# Reading a minibinder interface, swap by swap

Our starting design is a 91-residue minibinder that lays its first two helices against a helical surface of its target, the lichenan-specific phosphotransferase enzyme IIA component.

Target sequence: MDTIETKAFHLILHGGNARSCSMEAIDCAKRGEFQEAEAKLQEALNELQEAHRLQTELIQKEAAGEKTEVTLLMVHAQDHLMNAITVKELASEFVELYRKMSVDE

Starting design: SPIEVLNRLELFLRRQLRQIIIDAAIIIILTLANGNKDEARDFLKQLKKTVKKHRKVLFSNYSDDDDDDDDDDYDEFAEFLDDLEYLIDNA

Co-folded model of the target and the binder:
């Protein structure tokens, strides 16, 4: 049904959106806009949850015995997604760090 | 200084951000090359939306200033996407 290009594209795009939102959250926190930073982190999480749903669909098909072709394109897309997850987690810590620095003043 | 360390880490986290968008564009080209014109058009629409929405973090510099030379990079990439759209429409 879905081509490998379709799955890879959406994984890369969700990862790109999540990573962009994560960097925007850090930018907001640097400006003291913590409510906006948290909204950006939530947006990043929503993108990552969509990507996870796509991965779960692939895993369920494989568990049901469907042959799934593993390509370098899919491996590359997964690398982008895993990095986006890591960046979102780090961005959350950056936001809290800036929050603590602003209160200690 | 803790702020200097944070800024260095932020630049590191940001380093690959444009590459993600470039890789998405490559997939659009591959999709078109495989004869999937309608899918390529749909992917391009989604990519344009992402690029426009996140323009600042994708193309703004973390260099010394708010210098607007970053707009040249965005304009160049937007022109590339328009050229890709023309190619898809005329395939």
């Amino acid at each position: 049904m879905d081509t490998i290009e379709t799955k890879a594209f959406h994984l890369i795009l969700h990862g790109g959106n999540a990573r962009s939102c994560s960097m925007e959250a850090i930018d907001c926190a640097k400006r003291g806009e913590f409510q906006e930073a948290e909204a950006k982190l939530q947006e990043a999480l929503n993108e990552l949850q969509e990507a996870h749903r796509l991965q779960t669909e692939l895993i369920q098909k494989e568990a049901a015995g469907e042959k799934t072709e593993v390509t370098l394109l899919m491996v590359h897309a997964q690398d982008h997604l895993m990095n986006a997850i890591t960046v979102k987690e780090l961005a959350s810590e950056f936001v809290e760090l800036y929050r603590k620095m602003s209160v200690d003043e | 200084s803790p702020i200097e360390v944070l800024n260095r880490l932020e630049l590191f986290l940001r380093r690959q951000l444009r590459q993600i968008i470039i890789d998405a564009a490559i997939i659009i080209i591959l999709t078109l090359a495989n004869g999937n014109k309608d899918e390529a058009r749909d992917f391009l629409k989604q990519l344009k939306k992402t690029v426009k929405k996140h323009r600042k973090v994708l193309f703004s510099n973390y260099s010394d200033d708010d210098d607007d030379d970053d707009d040249d990079d965005y304009d160049e990439f937007a022109e590339f996407l328009d050229d890709l759209e023309y190619l898809i429409d005329n395939a």

The binder's first helix runs from the target's Phe94 and Tyr98, past Met23 and Arg19, to Phe9. Its second helix returns along the target's Phe9, Asn17 and Glu24. All structures and binding effects here are a model's predictions, plausible perhaps, but never measured.

Each variant is built on the baseline, meaning the best design so far, and compared with it.

## 1. L13S

Q: The binder's Leu13, in the first helix, rests against target Met23, Leu90 and Phe94, with a backbone hydrogen bond to Arg19. Does L13S compromise binding?

A: Yes, predicted binding suffers badly, and the binder can no longer be placed with confidence. Serine is probably too small and polar for this hydrophobic patch. Leucine stays.

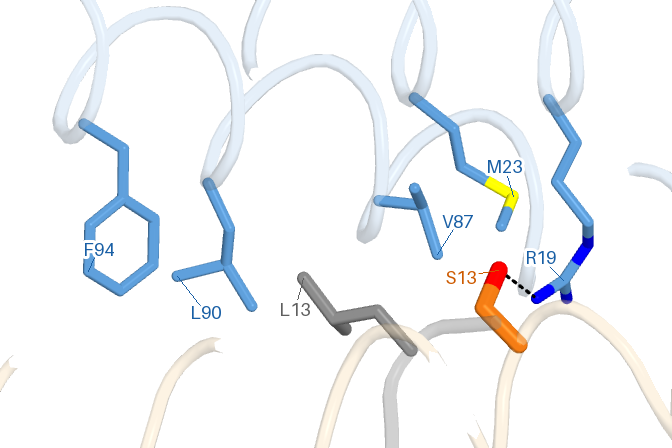
L13S, with the old side chain in gray, the new in orange, and target Arg19, Met23, Val87, Leu90 and Phe94 in blue. Throughout, dashed lines are the polar contacts of just the one model drawn; the text counts only contacts that most of the models share.

## 2. L17F and Y62R

Q: The binder's Leu17, in the first helix, lies against target Arg19 and Ser20, while its loop residue Tyr62 grazes target Asp27. Do L17F and Y62R make a better binder?

A: No, a much poorer one is predicted, with no reliable bound arrangement. The phenyl ring may crowd the interface, but the new arginine could also be responsible. Neither is kept.

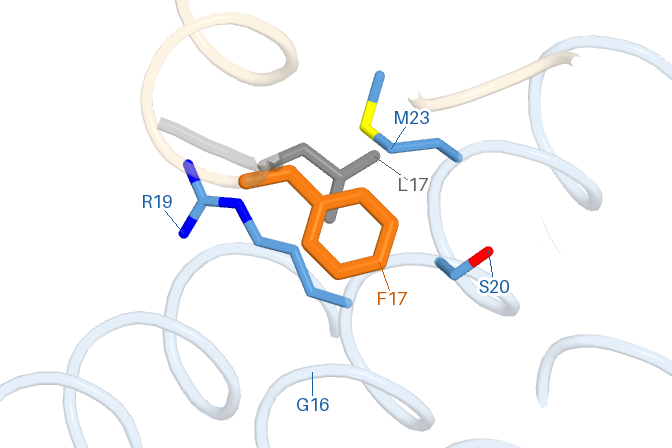
L17F beside target Gly16, Arg19, Ser20 and Met23.

## 3. Q16E

Q: Gln16, in the binder's first helix, only brushes target Arg19. True or false: Q16E boosts affinity.

A: True, predicted affinity goes up. Glu16 makes no consistent target contact in this variant, so the contacts leave the gain unexplained, though attraction to the positive Arg19 is plausible. This becomes the baseline.

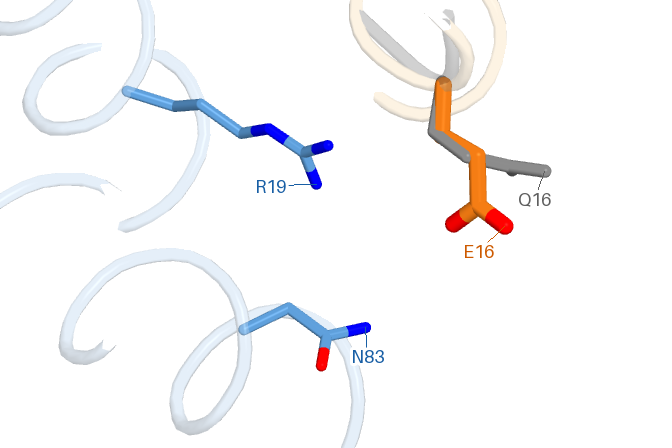
Q16E with target Arg19 and Asn83.

## 4. L13P and I20A

Q: The binder's Leu13 still sits on target Met23, Leu90 and Phe94. Along the same helix, Ile20 meets target Ile12, Gly16 and His80. Would you expect L13P with I20A to destabilise the complex?

A: Yes, the complex is predicted to be far less stable, and its geometry becomes uncertain. Proline can disrupt a helix and alanine offers little packing surface, so either could contribute. Both are dropped.

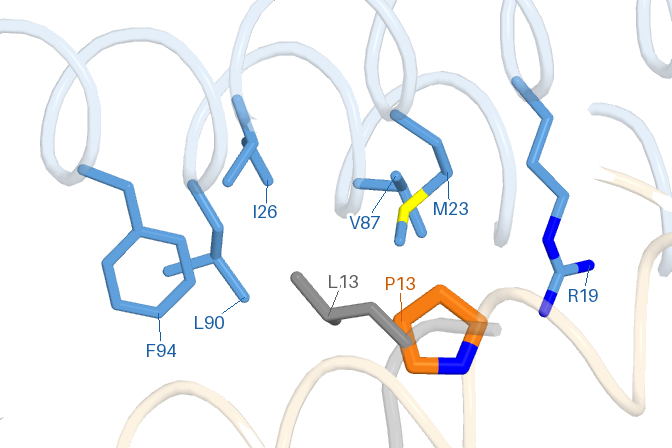
L13P among target Arg19, Met23, Ile26, Val87, Leu90 and Phe94.

## 5. F43L and T50S

Q: In the binder's second helix, Phe43 touches target Thr6 and Phe9. Thr50 lies against the target's Leu13 and Asn17, hydrogen-bonding to the latter. Is F43L with T50S an improvement?

A: Yes, a predicted improvement, and the new baseline. Leu43 retains Phe9 and Ser50 retains the Asn17 bond. Binder Leu47 now reaches Phe9 too, and binder Asn7 bonds to target Lys30. Smaller side chains may let the helix settle better, though neither swap can be credited alone.

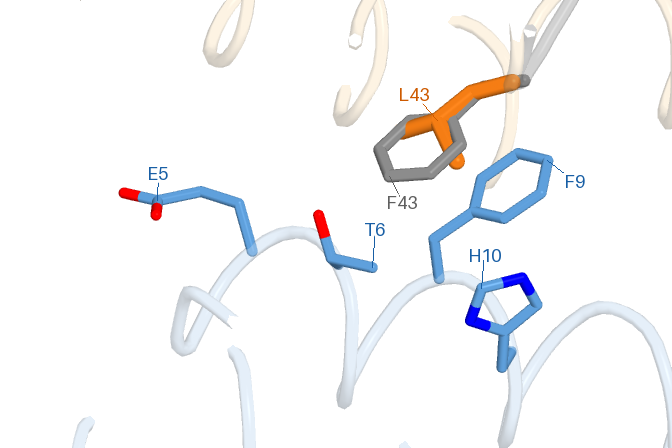
F43L near target Glu5, Thr6, Phe9 and His10.

## 6. E10N and I28V

Q: In the binder's first helix, Glu10 nestles among target Ile26, Lys30, Phe94 and Tyr98, with a salt bridge to Lys30 and a hydrogen bond to Tyr98. Binder Ile28 touches target Phe9. Tell me whether E10N with I28V compromises binding.

A: It does, severely, in the prediction. Both shorter side chains only skim their former partners, and new contacts elsewhere do not compensate. Losing glutamate's charge and reach is a likely cause, although Val28 may share the blame. The baseline stands.

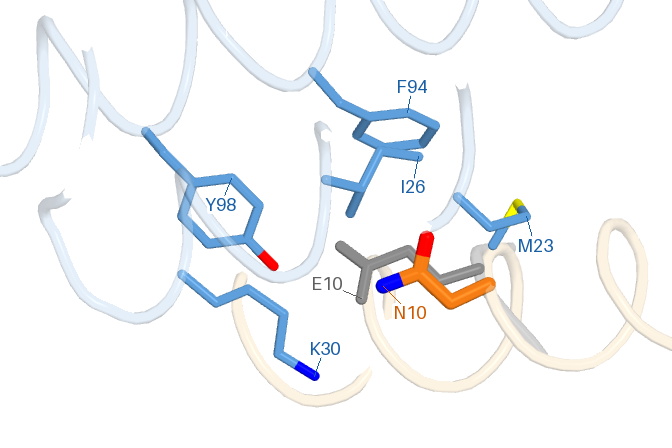
E10N with target Met23, Ile26, Lys30, Phe94 and Tyr98.

## 7. E10Y and H54K

Q: Binder Glu10 holds target Lys30 and Tyr98, while His54, in the second helix, rests on target Ser20 and hydrogen-bonds to Glu24. Is the version with E10Y and H54K a better binder?

A: No, it is predicted to be far poorer and is set aside. Tyr10 turns to target Met23, Ile26 and Asp27, giving up both of glutamate's bonds, and binder Arg14 loses its salt bridge to Asp27. Lys54 pairs with Glu24 but approaches the target's positive Lys40. The lost bonds and added repulsion may outweigh the gains.

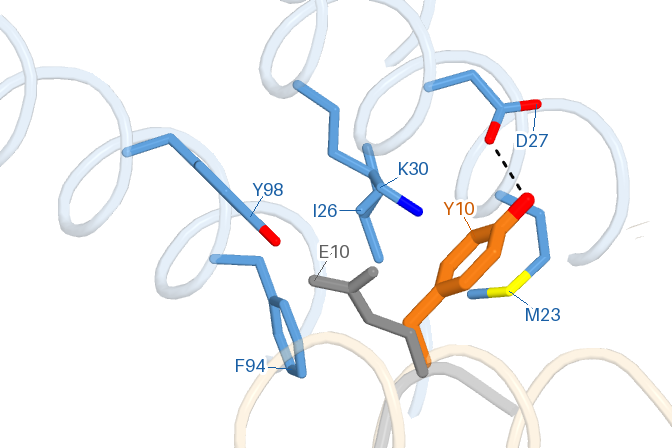
E10Y amid target Met23, Ile26, Asp27, Lys30, Phe94 and Tyr98.

## 8. L43V

Q: Leu43, in the binder's second helix, leans on target Phe9. True or false: L43V raises affinity.

A: False; computed affinity falls sharply. Valine still touches Phe9, but contacts shift along the binder's first helix, where Asn7 loses its bond to target Lys30. Perhaps a shorter side chain, branched next to the backbone, changes how the binder sits. We keep leucine.

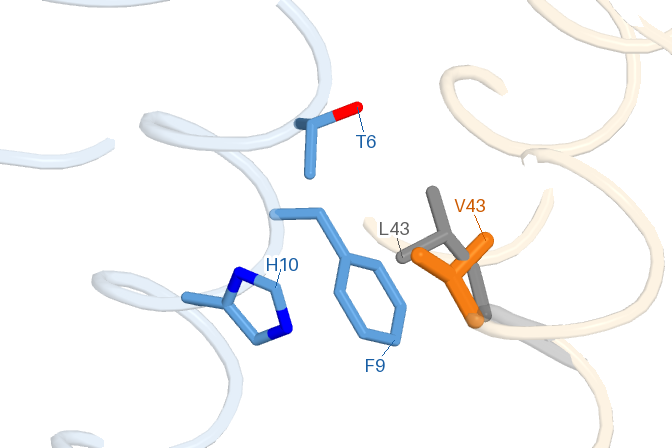
L43V beside target Thr6, Phe9 and His10.

## 9. Q46M

Q: Gln46, in the binder's second helix, touches target Phe9 and hydrogen-bonds to His10. Would Q46M destabilise the complex?

A: No, predicted stability stays about the same. Methionine lies against target Phe9, His10 and Leu13, but the hydrogen bond goes, as does binder Leu47's contact with Phe9. Gains and losses seem to cancel, and the swap is not adopted.

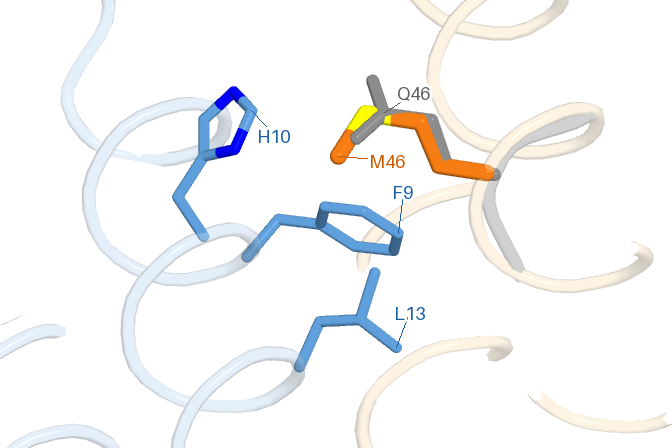
Q46M with target Phe9, His10 and Leu13.

## 10. H54N and Y62Q

Q: Binder His54 meets target Ser20 and bonds to Glu24, while Tyr62, in the loop, lightly touches target Asp27 and Lys30. Does H54N with Y62Q improve on the baseline?

A: No, the prediction is a large step backward. Asn54 bonds to target Asn17 instead of Glu24, Gln62 finds no lasting partner, and binder Val57 leaves target Met23. The Glu24 bond may matter, but the paired swaps prevent a firm conclusion. Neither survives.

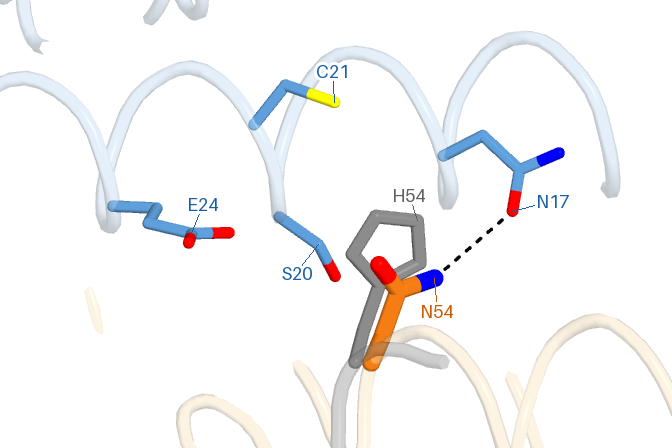
H54N near target Asn17, Ser20, Cys21 and Glu24.

## 11. L17Q

Q: Leu17, in the binder's first helix, lies along target Arg19. Does L17Q compromise binding?

A: Yes, modelled binding is much weaker. Glutamine still touches Arg19, so the contacts do not explain the loss. Partly burying a polar amide without a hydrogen-bond partner may be costly. Leucine remains.

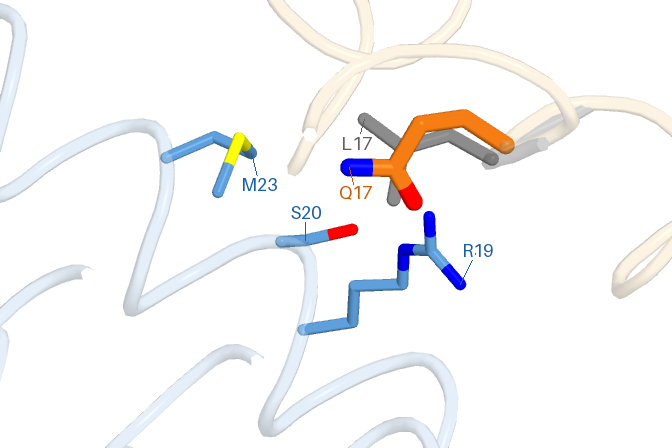
L17Q beside target Arg19, Ser20 and Met23.

## 12. T31I and Q46E

Q: Thr31, in the binder's first helix, just reaches target Glu5. Binder Gln46 touches target Phe9 and bonds to His10. Do T31I and Q46E give a better binder?

A: Yes, it is predicted to be better, and both swaps join the baseline. Ile31 rests against Glu5, while Glu46 keeps the His10 bond but leaves Phe9. Binder Leu43 gains target Thr6, and binder Asn34 loses its bond to Glu5. Fuller packing or a charged partner for histidine could each help; we cannot separate them.

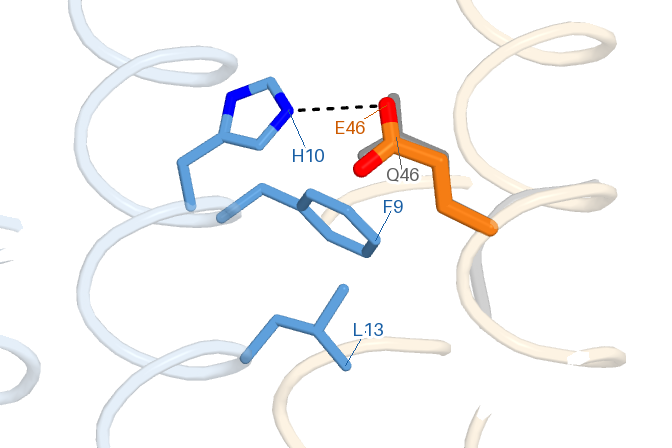
Q46E with target Phe9, His10 and Leu13.

## 13. L17G and V57A

Q: Binder Leu17 contacts target Arg19, and Val57, in the second helix, covers target Ser20, Met23 and Glu24. True or false: L17G with V57A boosts affinity.

A: False; predicted affinity drops steeply. Gly17 hardly reaches Arg19, Ala57 loses Met23, and packing loosens at binder Glu10, Leu43 and Leu47. Both swaps remove hydrophobic surface, and glycine may also weaken the helix. The baseline holds.

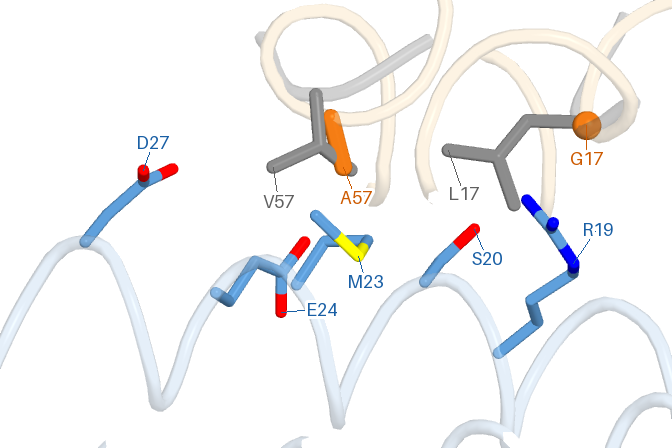
V57A and L17G with target Arg19, Ser20, Met23, Glu24 and Asp27.

## 14. K48Q and V57A

Q: In the binder's second helix, Lys48 has no regular target partner, whereas Val57 touches target Ser20, Met23 and Glu24. Would you expect K48Q with V57A to destabilise the complex?

A: Yes, the complex is predicted to be less stable. Gln48 also makes no steady contact, and Ala57 again loses Met23, making it the likelier cause, though this pair cannot prove it. Both are discarded.

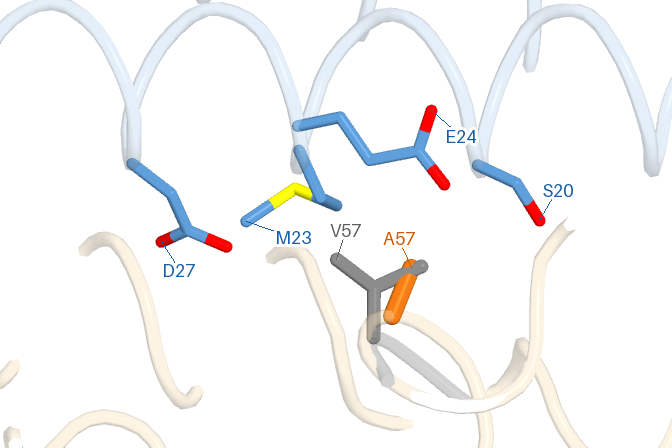
V57A beside target Ser20, Met23, Glu24 and Asp27.

## 15. E76A

Q: Glu76, in the binder's third helix, has no persistent contact with the target. Is E76A an improvement?

A: No, the two are predicted to be roughly equal. Alanine does not engage the target either, which probably explains the indifference. The baseline keeps glutamate.

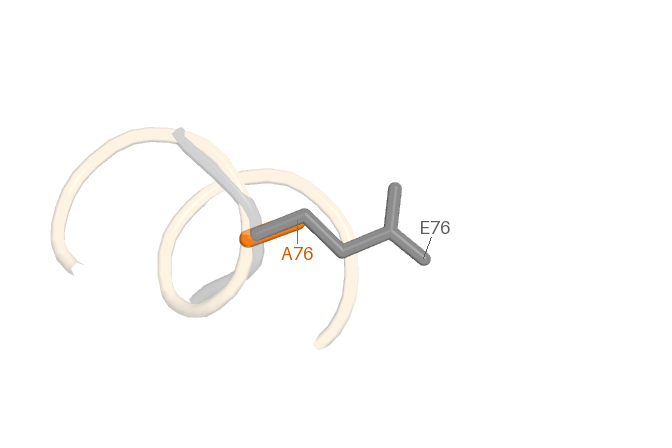
E76A, with no target residue near enough to draw.

## 16. Q19I

Q: Gln19 sits in the binder's first helix without a steady target contact. Tell me whether Q19I compromises binding.

A: Yes, predicted binding weakens. Isoleucine has no steady partner either, so the contacts offer no explanation. An indirect effect on the binder's own structure is possible. Glutamine stays.

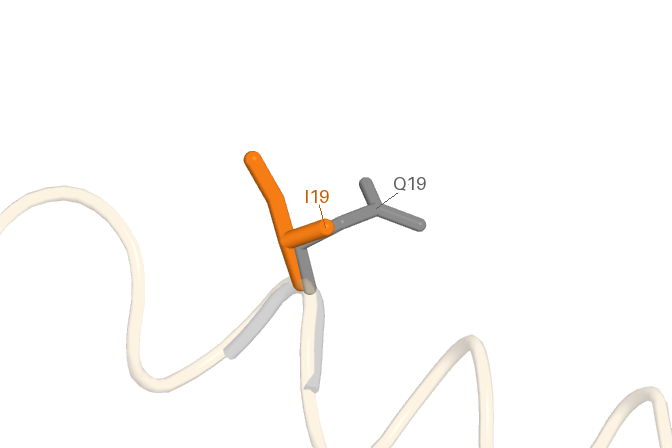
Q19I, with no target residue close enough to show.

## 17. V57A

Q: The binder's Val57 lies across target Ser20, Met23 and Glu24. Does V57A alone make a better binder?

A: No, a poorer one is predicted, so valine stays. Ala57 loses Met23, while binder Glu10 stops packing against target Tyr98 and binder Glu16 against Arg19. Valine's extra bulk probably helps seat this region. This swap could account for the loss in variant 14, and it suggests that L17G deepened the loss in variant 13.

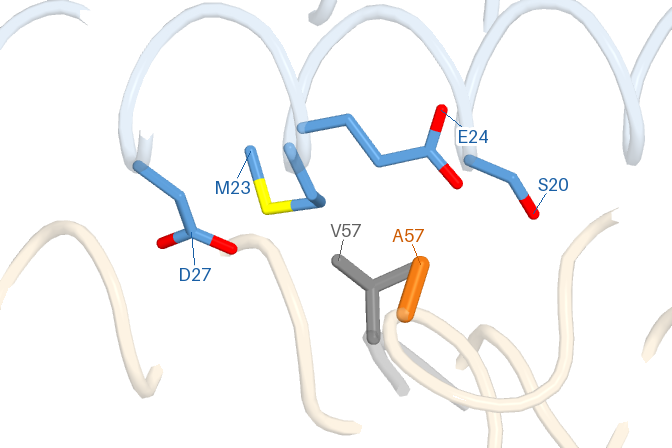
V57A with target Ser20, Met23, Glu24 and Asp27.

## What this target wants

The best design is variant 12, carrying Q16E, T31I, F43L, Q46E and T50S. It is predicted to bind far better than the start, with a confidently modelled interface.

Final design: SPIEVLNRLELFLRRELRQIIIDAAIIIILILANGNKDEARDLLKELKKSVKKHRKVLFSNYSDDDDDDDDDDYDEFAEFLDDLEYLIDNA

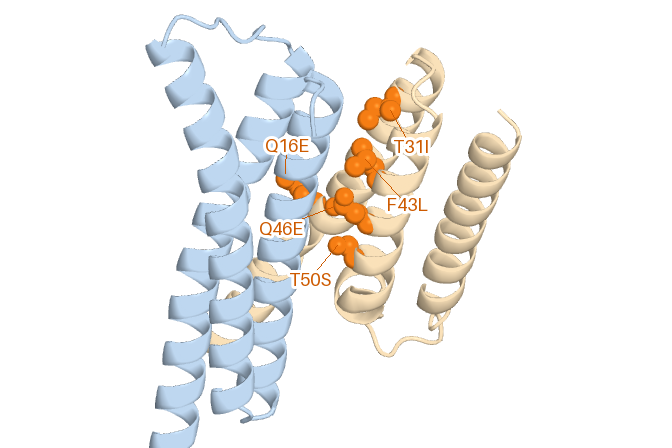
The whole final complex, with the target pale blue, the binder pale orange, and side chains that differ from the start as orange spheres.

The predictions favor well-fitted aliphatic side chains on the binder: Leu13 against target Met23 and Leu90, Leu17 along Arg19, and Val57 reaching Met23. Around target Phe9, the best design gathers Ala24, Ile27, Ile28, Leu43 and Leu47, with Ile31 nearby on target Glu5.

They also favor matched polar partners. Binder Glu10 bonds to target Lys30 and Tyr98, and in the same binder-to-target order, Glu16 lies by Arg19, Glu46 bonds to His10, Ser50 to Asn17, and His54 to Glu24. Among these, only Glu16 has its benefit isolated, and position 46 also tolerates methionine. Binder Asp23 bonds to target His76 and His80, though no variant tests it.

The predictions argue against serine at binder position 13, glutamine or glycine at 17, isoleucine at 19, valine at 43 and alanine at 57. Less directly, they discourage proline at 13 and replacing Glu10 or His54. Above all, they favor preserving the hydrophobic fit around target Met23 and Phe9 and offering Arg19 an acidic neighbour.